Recognition of the toxin CcdB by an antibody Fv

This site on the Sphingomonas toxin CcdB posed a problem of mixed chemistry. Nonpolar side chains lay among charged groups and exposed backbone, and a binder covering such a surface must compensate any polar group that it takes out of water.

Target sequence: MAQFDVYRTPDGQLILDCQADSLGFLGSRLVVPLMRLEEAPPRRARLNPMFDIEGERYAMVTQFAAALSRGALQTYIADLSAYRFDIIGAFDMMLTGV

Starting Fv: VH: QVQLVQSGAEVKKPGASVKVSCKASGYTDDIYYMHWVRQAPGQGLEWMGRIPWFSDYIKYAPRLQDRVTMTRDTSTSTVYMELSSLRSEDTAVYYCARQPEGVFAFLRNEAYWGQGTTVTVSS VL: DVVMTQSPLSLPVTLGQPASISCKSSQSVLNKYGNTYLNWFQQRPGQSPRRLIYKASNRASGVPDRFSGSGSGTDFTLKISRVEAEDVGVYYCMQDLYIPYTFGQGTRLEIK

The two are predicted to dock like this:
Amino acid sequence: MAQFDVYRTPDGQLILDCQADSLGFLGSRLVVPLMRLEEAPPRRARLNPMFDIEGERYAMVTQFAAALSRGALQTYIADLSAYRFDIIGAFDMMLTGV
Amino acid sequence: QVQLVQSGAEVKKPGASVKVSCKASGYTDDIYYMHWVRQAPGQGLEWMGRIPWFSDYIKYAPRLQDRVTMTRDTSTSTVYMELSSLRSEDTAVYYCARQPEGVFAFLRNEAYWGQGTTVTVSS
Amino acid sequence: DVVMTQSPLSLPVTLGQPASISCKSSQSVLNKYGNTYLNWFQQRPGQSPRRLIYKASNRASGVPDRFSGSGSGTDFTLKISRVEAEDVGVYYCMQDLYIPYTFGQGTRLEIK
């Protein structure tokens, strides 16, 4: 379980684990849904970066960030650490509006 | 506490249209899908469709899709269902219902139903 | 469309006794990730429906533990361990995997 790992929920939805590795001792994880483009809210450029995962395009819906228990993250799918700056930029937009 | 309050009863003639509203009261951003379900007198439940609050990805029951339109007004937290070309078999109580779906089902699994709106179609 | 078939359609029960309602789907409602999309609803006389069970066996918030759901594939059961007067009403199973989502015909539970 590492920052920017992607998990699949039992309903088949993708979630991005955004928790810093140094905070891995906490009982909760800060997560953001990754939604298929056709189902997601209208994208806003910096707020909602897009990733290709398993051949499908997903939007990071940063405005739907939430906390889950550590036990909820079971089925690992992918690692998005290569997009670290895009993900952090999305949180910067969410927190600051710039 | 989410509460779903629907518009009042309606009496319509065959061939007319009806538009039922469903207003979510109580402040919450966890209303992701609103469903519409109807129940004819003495009969069971029929799912009509669902509308998300966050996109235009609407799904209708295929047998109704040519006559039903679902819309929303996020500024008033209200969903609308319009049924056109009414027939006597459309006489029913119409319910809106909300439930958490997708990844947000882990956060909350609460379901809410409106009080129902009676629509009577008579000649 | 997935046809949901309930039995019995009428269920008279003595207060304090168990009740059991069967629901059969015309095809599996198990998704490829292992979730079963089977719900149970209760409709008390003159009231809106209320969800009792989701994902075949999970009680919805505020539902008493005398209600339980079980089953897999195409065969499902709702059980009430001890029927109370407030349990009078119609019970529906519903699948929400395939569009259109479909309900069973309903089972009317009455106190004899």
């Amino acid at each position: 379980m590492a920052q920017f790992d992607v998990y699949r929920t039992p309903d088949g939805q993708l979630i991005l684990d955004c928790q810093a590795d140094s905070l891995g001792f906490l009982g909760s994880r800060l997560v953001v849904p990754l939604m298929r483009l056709e189902e997601a809210p209208p994208r806003r450029a910096r707020l909602n970066p897009m990733f290709d995962i398993e051949g499908e395009r997903y939007a990071m819906v940063t405005q739907f960030a939430a906390a889950l228990s550590r036990g909820a993250l079971q089925t690992y799918i992918a690692d998005l650490s290569a997009y670290r700056f895009d993900i952090i930029g999305a949180f910067d937009m969410m927190l600051t509006g710039v | 506490q989410v509460q779903l309050v629907q518009s009042g009863a309606e009496v319509k003639k065959p061939g007319a249209s009806v538009k039922v509203s469903c207003k979510a009261s109580g402040y919450t951003d966890d209303i992701y899908y609103m469903h519409w379900v109807r129940q004819a007198p003495g009969q069971g439940l029929e799912w009509m469709g669902r509308i998300p609050w966050f996109s235009d990805y609407i799904k209708y029951a295929p047998r109704l899709q040519d006559r039903v339109t679902m819309t929303r007004d996020t500024s008033t937290s209200t969903v609308y269902m319009e049924l056109s070309s009414l027939r006597s078999e459309d006489t029913a109580v119409y319910y809106c219902a909300r439930q958490p779906e997708g990844v947000f089902a882990f956060l909350r699994n609460e379901a809410y139903w409106g009080q129902g709106t009676t629509v009577t179609v008579s000649s | 469309d997935v046809v949901m078939t309930q039995s019995p359609l009428s269920l008279p029960v003595t207060l304090g006794q168990p009740a059991s309602i069967s629901c059969k789907s015309s095809q599996s409602v198990l998704n490829k990730y292992g979730n079963t999309y089977l719900n149970w609803f209760q409709q008390r006389p003159g009231q809106s429906p209320r969800r009792l069970i989701y994902k075949a066996s999970n009680r919805a918030s505020g539902v008493p533990d005398r209600f339980s759901g079980s089953g897999s594939g195409t065969d499902f059961t709702l059980k009430i361990s001890r029927v109370e007067a407030e349990d009078v009403g119609v019970y529906y199973c519903m699948q929400d995997l395939y569009i259109p989502y479909t309900f069973g015909q309903g089972t009317r539970l009455e106190i004899k």

All structures and binding effects were computed, not measured, and may be mistaken. Binder residues are marked heavy or light and numbered sequentially along each chain.

In the starting model, heavy V103, F104, F106 and L107 of CDR-H3 covered a surface including target I15, P33, F64 and L68. Heavy F54 of CDR-H2 lay against target M35, P41 and F64, while the light chain met target R8 and the turn around P10 and D11. Each variant was compared with the parent sequence, the best design up to that point.

(1) Heavy S55R with light Y33E/N35D likely made the Fv a far looser binder. In the parent, heavy S55 had hydrogen-bonded to the target E39 backbone, light Y33 to target R8, and light N35 to target D11 and the P10 backbone. The variant could not be placed reliably, so repulsion between light D35 and target D11 was only a possible explanation.

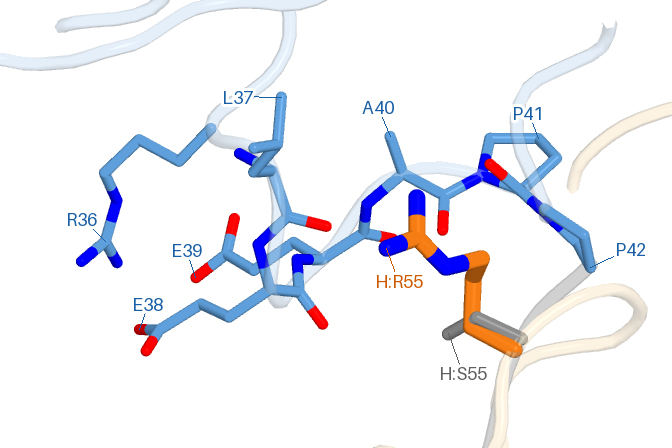
Heavy S55R laid onto the parent's pose near target E38 and E39, with the old side chain gray, the new one orange and target residues blue. Only one of the repeated predictions is pictured each time, with dashes for its possible hydrogen bonds; only those that persist from model to model count as bonds in the text.

(2) Under heavy E101F, predicted affinity went up, and the variant became the parent sequence. The CDR-H3 glutamate had made no lasting contact, whereas phenylalanine rested on target Q13, P33 and M35. Burial of this largely nonpolar patch probably supplied the gain. Neighboring contacts also shifted: the heavy V103 backbone bonded to target Q13, and light N31 took over from light N35 at the target P10 backbone.

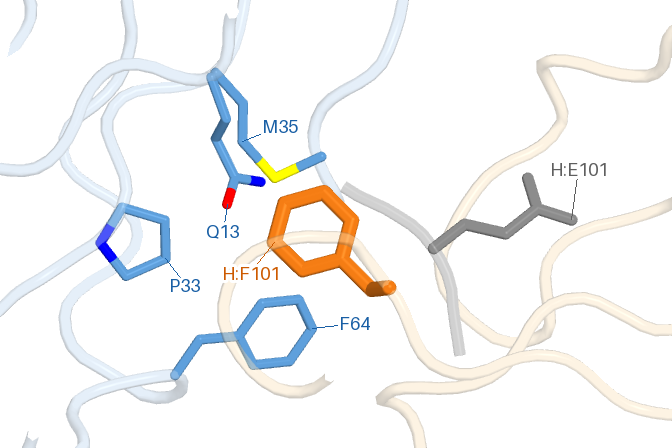
Heavy E101F beside target Q13, P33, M35 and F64.

(3) With heavy F104L/F106Y and light Y33F, the modelled hold on the target was weaker. Heavy L104 only grazed target F64 and A66, where the ring had packed, and heavy Y106 kept target L68 but left T9 and A72. Light F33 preserved the packing but lacked the hydroxyl to bond with target R8. Any of these losses could have mattered.

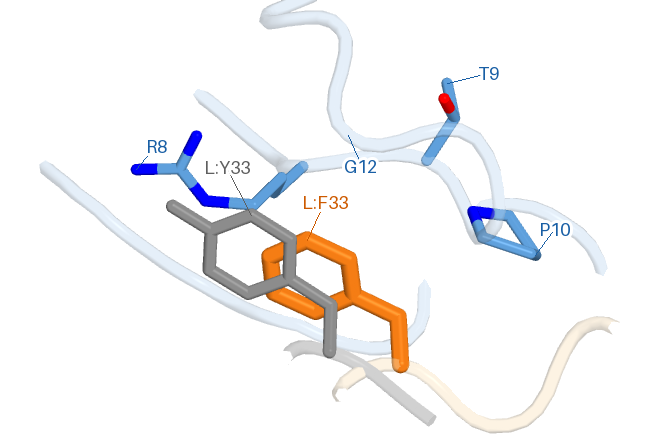
Light Y33F beside target R8, P10 and G12.

(4) The variant carrying heavy D30Y/I31Y and light Y37F showed poorer predicted binding. In CDR-H1, heavy Y30 lost touch with target F64, while heavy Y31 kept that contact and added a bond to the target Q63 backbone. Light positions 37 and 35 both stopped hydrogen-bonding to target D11, and heavy F104 left target F64. The added bulk may have disturbed existing packing.

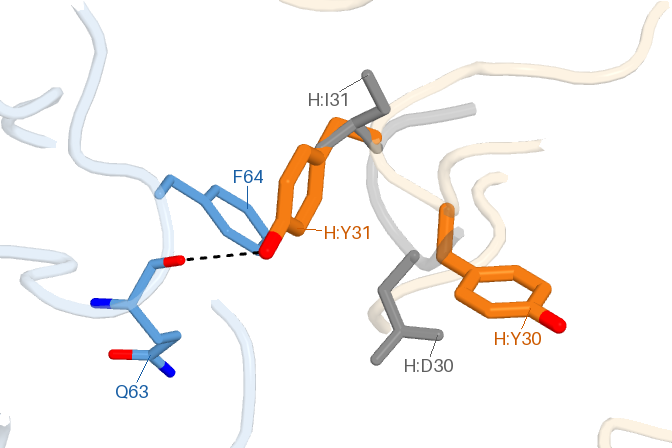
Heavy D30Y/I31Y beside target Q63 and F64.

(5) Light N31K was dropped, being predicted to bind far worse. The CDR-L1 asparagine had bonded to the target P10 backbone, but lysine merely brushed target D11 and G12. Light Y33 also lost target R8, and heavy Y57 lost a bond to target E38. A long cation was probably a poor substitute for a short amide at this turn.

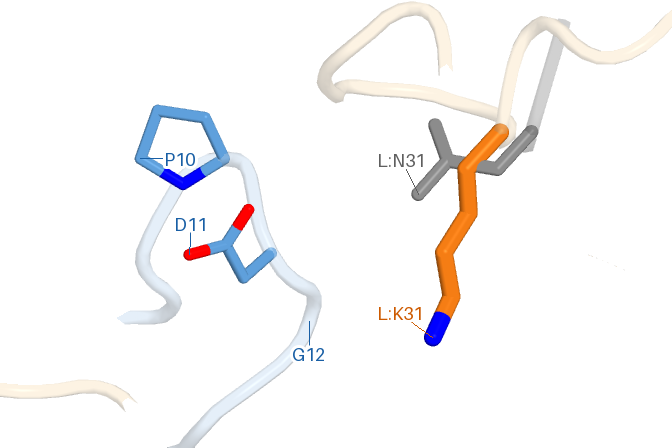
Light N31K beside target P10, D11 and G12.

(6) Heavy S55V/F101T with light K55Y was computed to bind far less strongly than the parent sequence. The replacements removed the serine bonded to the target E39 backbone, the ring on target P33 and M35, and the CDR-L2 salt bridge to target D11. No dependable structure emerged to show what the new residues did.

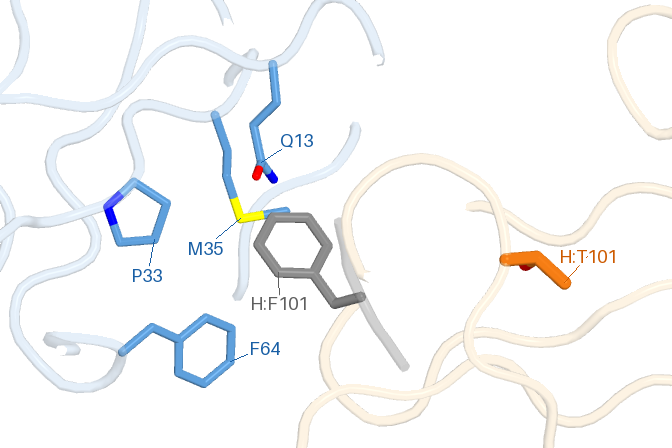
Heavy F101T laid onto the parent's pose near target Q13, P33 and M35.

(7) Heavy F101I/V103Q/F104A likely loosened binding greatly. The parent residues had together covered target I15, P33, M35, F64, A66 and L68. The variant's placement was uncertain, but removing two rings and introducing an amide plausibly left CDR-H3 ill matched to this nonpolar surface.

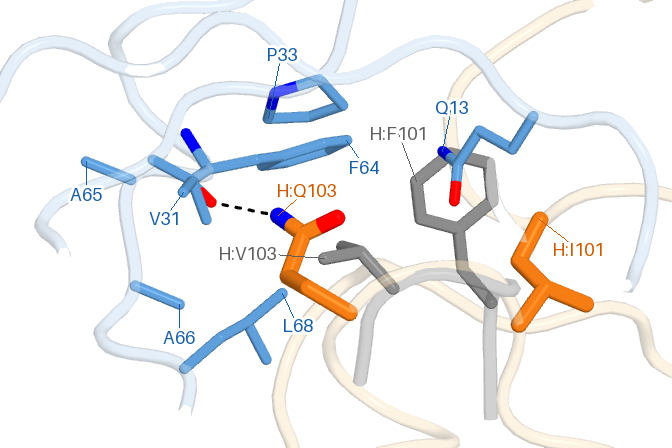
Heavy F101I/V103Q near target Q13, P33, F64 and L68.

(8) Under heavy F106Y/L107I and light N35S, computed affinity rose, and all three replacements were carried forward. Heavy Y106 left target L68 and A72, lay on T9 and P10, and hydrogen-bonded to the side chain and backbone of target D11. Heavy I107 settled on target L68, whereas leucine had only skimmed A66 and A67. Light S35 exchanged a bond to target D11 for one to the P10 backbone. Heavy Y106 had made no such bonds in variant 3, suggesting that its role depended on its neighbors.

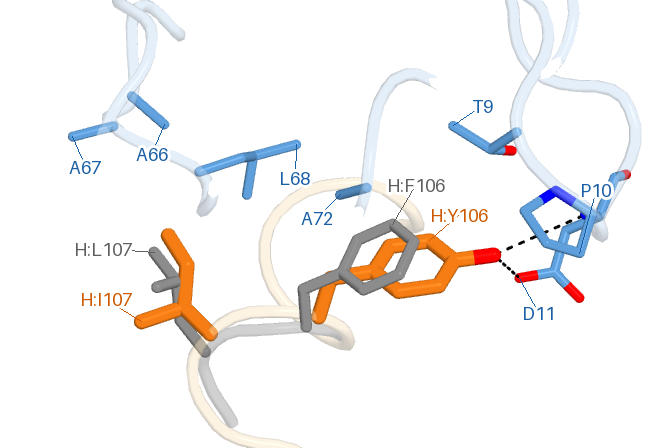
Heavy F106Y/L107I beside target T9, P10, D11 and L68.

(9) Heavy F101E with light N31T/Y37G showed poorer modelled binding. Heavy E101 surrendered the ring's packing against target P33, M35 and F64, a likely cost given variant 2. Light T31 kept the bond to the target P10 backbone, but light G37 no longer reached target D11, and heavy Y106 lost its bond to that residue's backbone.

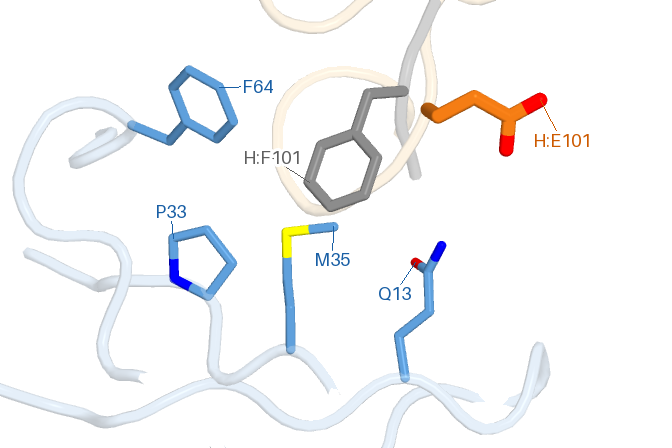
Heavy F101E beside target Q13, P33, M35 and F64.

(10) Light S35I weakened predicted binding. Isoleucine still touched target P10 but lost serine's hydrogen bond to its backbone. This suggested that a small polar group suited the turn better than a branched hydrocarbon.

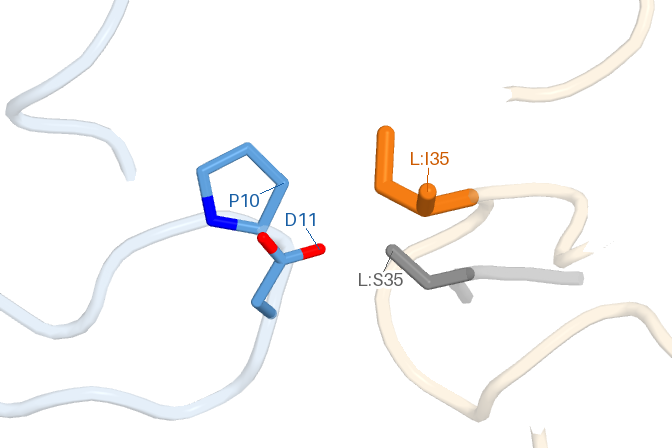
Light S35I beside target P10 and D11.

(11) Heavy S55Y/F104M/I107F was set aside, with much worse binding expected. The parent residues had engaged the target's E39 backbone, F64 and L68, respectively. Crowding by the two new rings was conceivable, but the complex was too uncertain to establish a cause.

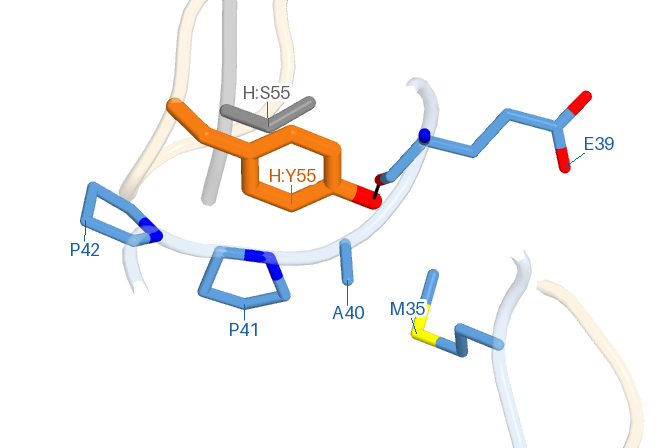
Heavy S55Y near target M35, E39 and P41.

(12) Heavy V103I/Y106M/R108N was predicted to bind more strongly than the parent sequence, and replaced it. Heavy I103 kept its backbone bond to target Q13 and its contact with P33, though not L68. Heavy M106 touched only target T9, giving up P10 and the bonds to D11. Neither residue at heavy 108 held a steady contact. The contacts did not explain the gain.

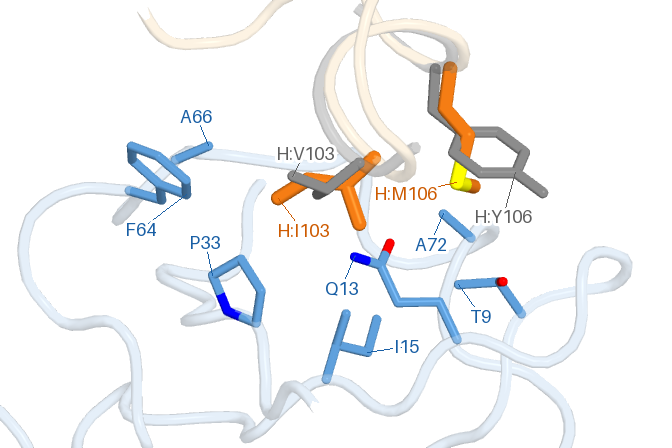
Heavy V103I/Y106M beside target T9, Q13 and P33.

(13) Heavy I31L/I103T with light S35T likely made a much looser binder. Heavy L31 still met target F64, and light T35 bonded to the target P10 backbone, where serine by then only packed. Heavy T103 retained the backbone bond to target Q13 but left P33, and heavy F104 lost target F64 and A66. A hydroxyl in this nonpolar cluster may have unsettled it.

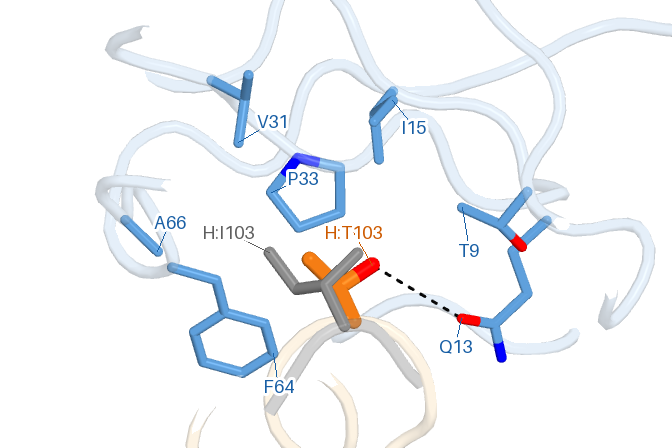
Heavy I103T beside target Q13, P33, F64 and A66.

(14) Under heavy I31R/Y57D/M106Y, predicted affinity went down. Heavy R31 stayed on target F64, and heavy Y106 regained target P10 and a bond to D11. Heavy D57, however, put a negative charge beside target E39, where tyrosine had covered both E38 and E39. Repulsion probably contributed, as may the withdrawal of heavy F101 from target Q13 and P33.

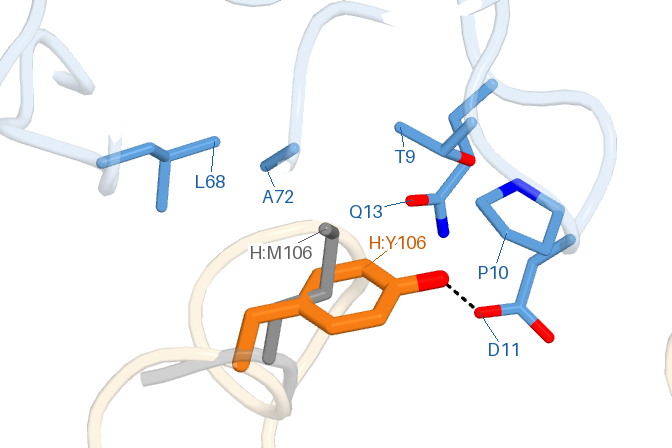
Heavy M106Y beside target T9, P10 and D11.

(15) With heavy Y57S/F101T and light Y37K, the computed hold was far weaker. Heavy S57 left target E38 but bonded to E39, and light K37 replaced a hydrogen bond to target D11 with a salt bridge. Heavy T101 lost all the ring's contacts, and heavy I103 lost its backbone bond to target Q13. The new polar pairs apparently could not repay these losses.

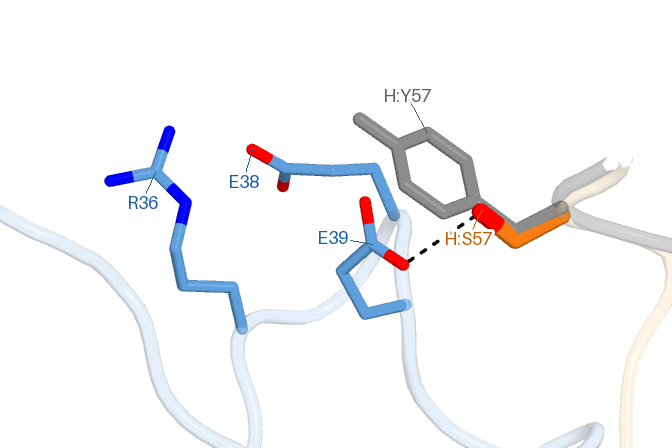
Heavy Y57S beside target R36, E38 and E39.

(16) Heavy I103Y/I107F with light S35Y showed much poorer predicted binding. Heavy Y103 reached target I15, V31 and F64, trading the Q13 bond for one to the F64 backbone. Heavy F107 added target A66, and light Y35 stayed on target P10. Yet heavy F101 lost target P33 and F64, and heavy F104 lost target A66, suggesting that the new rings displaced established ones.

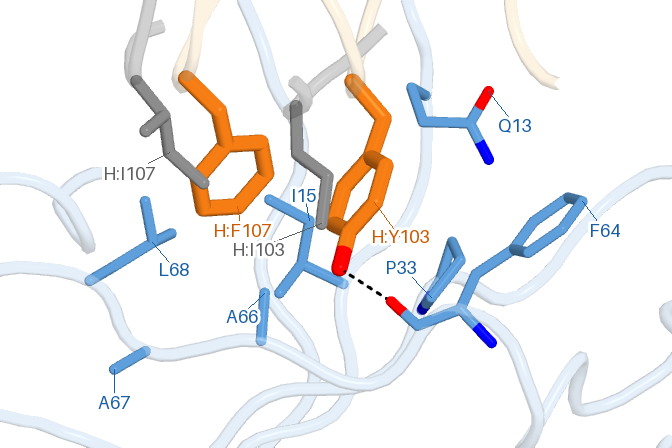
Heavy I103Y/I107F beside target I15, P33, F64, A66 and L68.

(17) Light Y37W brought no clear gain or loss in predicted binding, and the parent sequence stood. Tryptophan lay against target D11 without tyrosine's hydrogen bond. Either that bond contributed little or the larger ring made up for it.

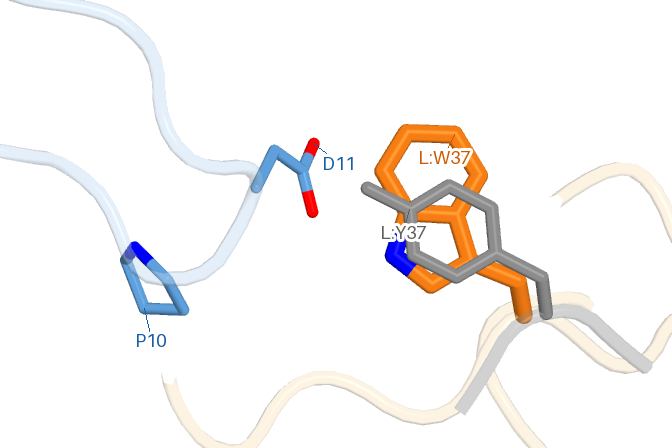
Light Y37W beside target P10 and D11.

The best design was variant 12, carrying heavy E101F/V103I/F106M/L107I/R108N and light N35S. It was predicted to bind far better than the starting Fv, with a confidently modelled interface.

Final Fv: VH: QVQLVQSGAEVKKPGASVKVSCKASGYTDDIYYMHWVRQAPGQGLEWMGRIPWFSDYIKYAPRLQDRVTMTRDTSTSTVYMELSSLRSEDTAVYYCARQPFGIFAMINNEAYWGQGTTVTVSS VL: DVVMTQSPLSLPVTLGQPASISCKSSQSVLNKYGSTYLNWFQQRPGQSPRRLIYKASNRASGVPDRFSGSGSGTDFTLKISRVEAEDVGVYYCMQDLYIPYTFGQGTRLEIK

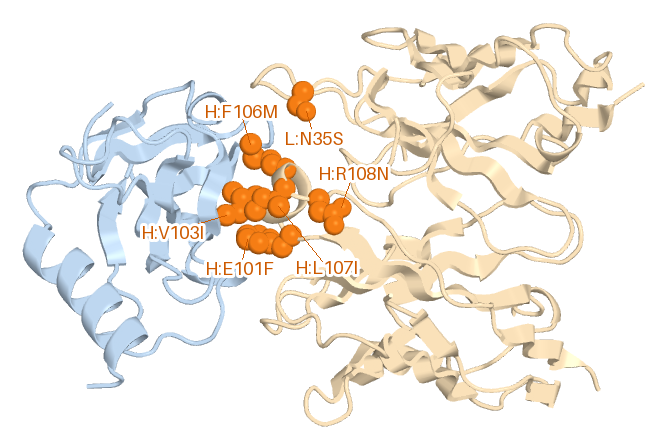
The final complex, with the target pale blue, the binder pale orange and side chains differing from the start as orange spheres.

The predictions favored a nonpolar CDR-H3, above all an aromatic ring at heavy 101 over target P33 and M35, the only gain traced to a single replacement. Combined replacements supported, less directly, a branched aliphatic residue at heavy 103, phenylalanine at heavy 104 and isoleucine at heavy 107. Heavy 106 accommodated methionine or tyrosine, depending on context. Heavy F54 also packed here but was never varied.

At the edges, the predictions favored small neutral polar residues at light 31 and 35 beside target P10, and tyrosine or tryptophan at light 37. The best design also retained light Y33 against target R8, light K55 against target D11, and heavy S55 and Y57 by target E39. Lysine at light 31 and isoleucine at light 35 were disfavored individually. Less certainly, the models argued against acids beside the target's carboxylates, polar side chains at heavy 103, and extra rings crowding the nonpolar center.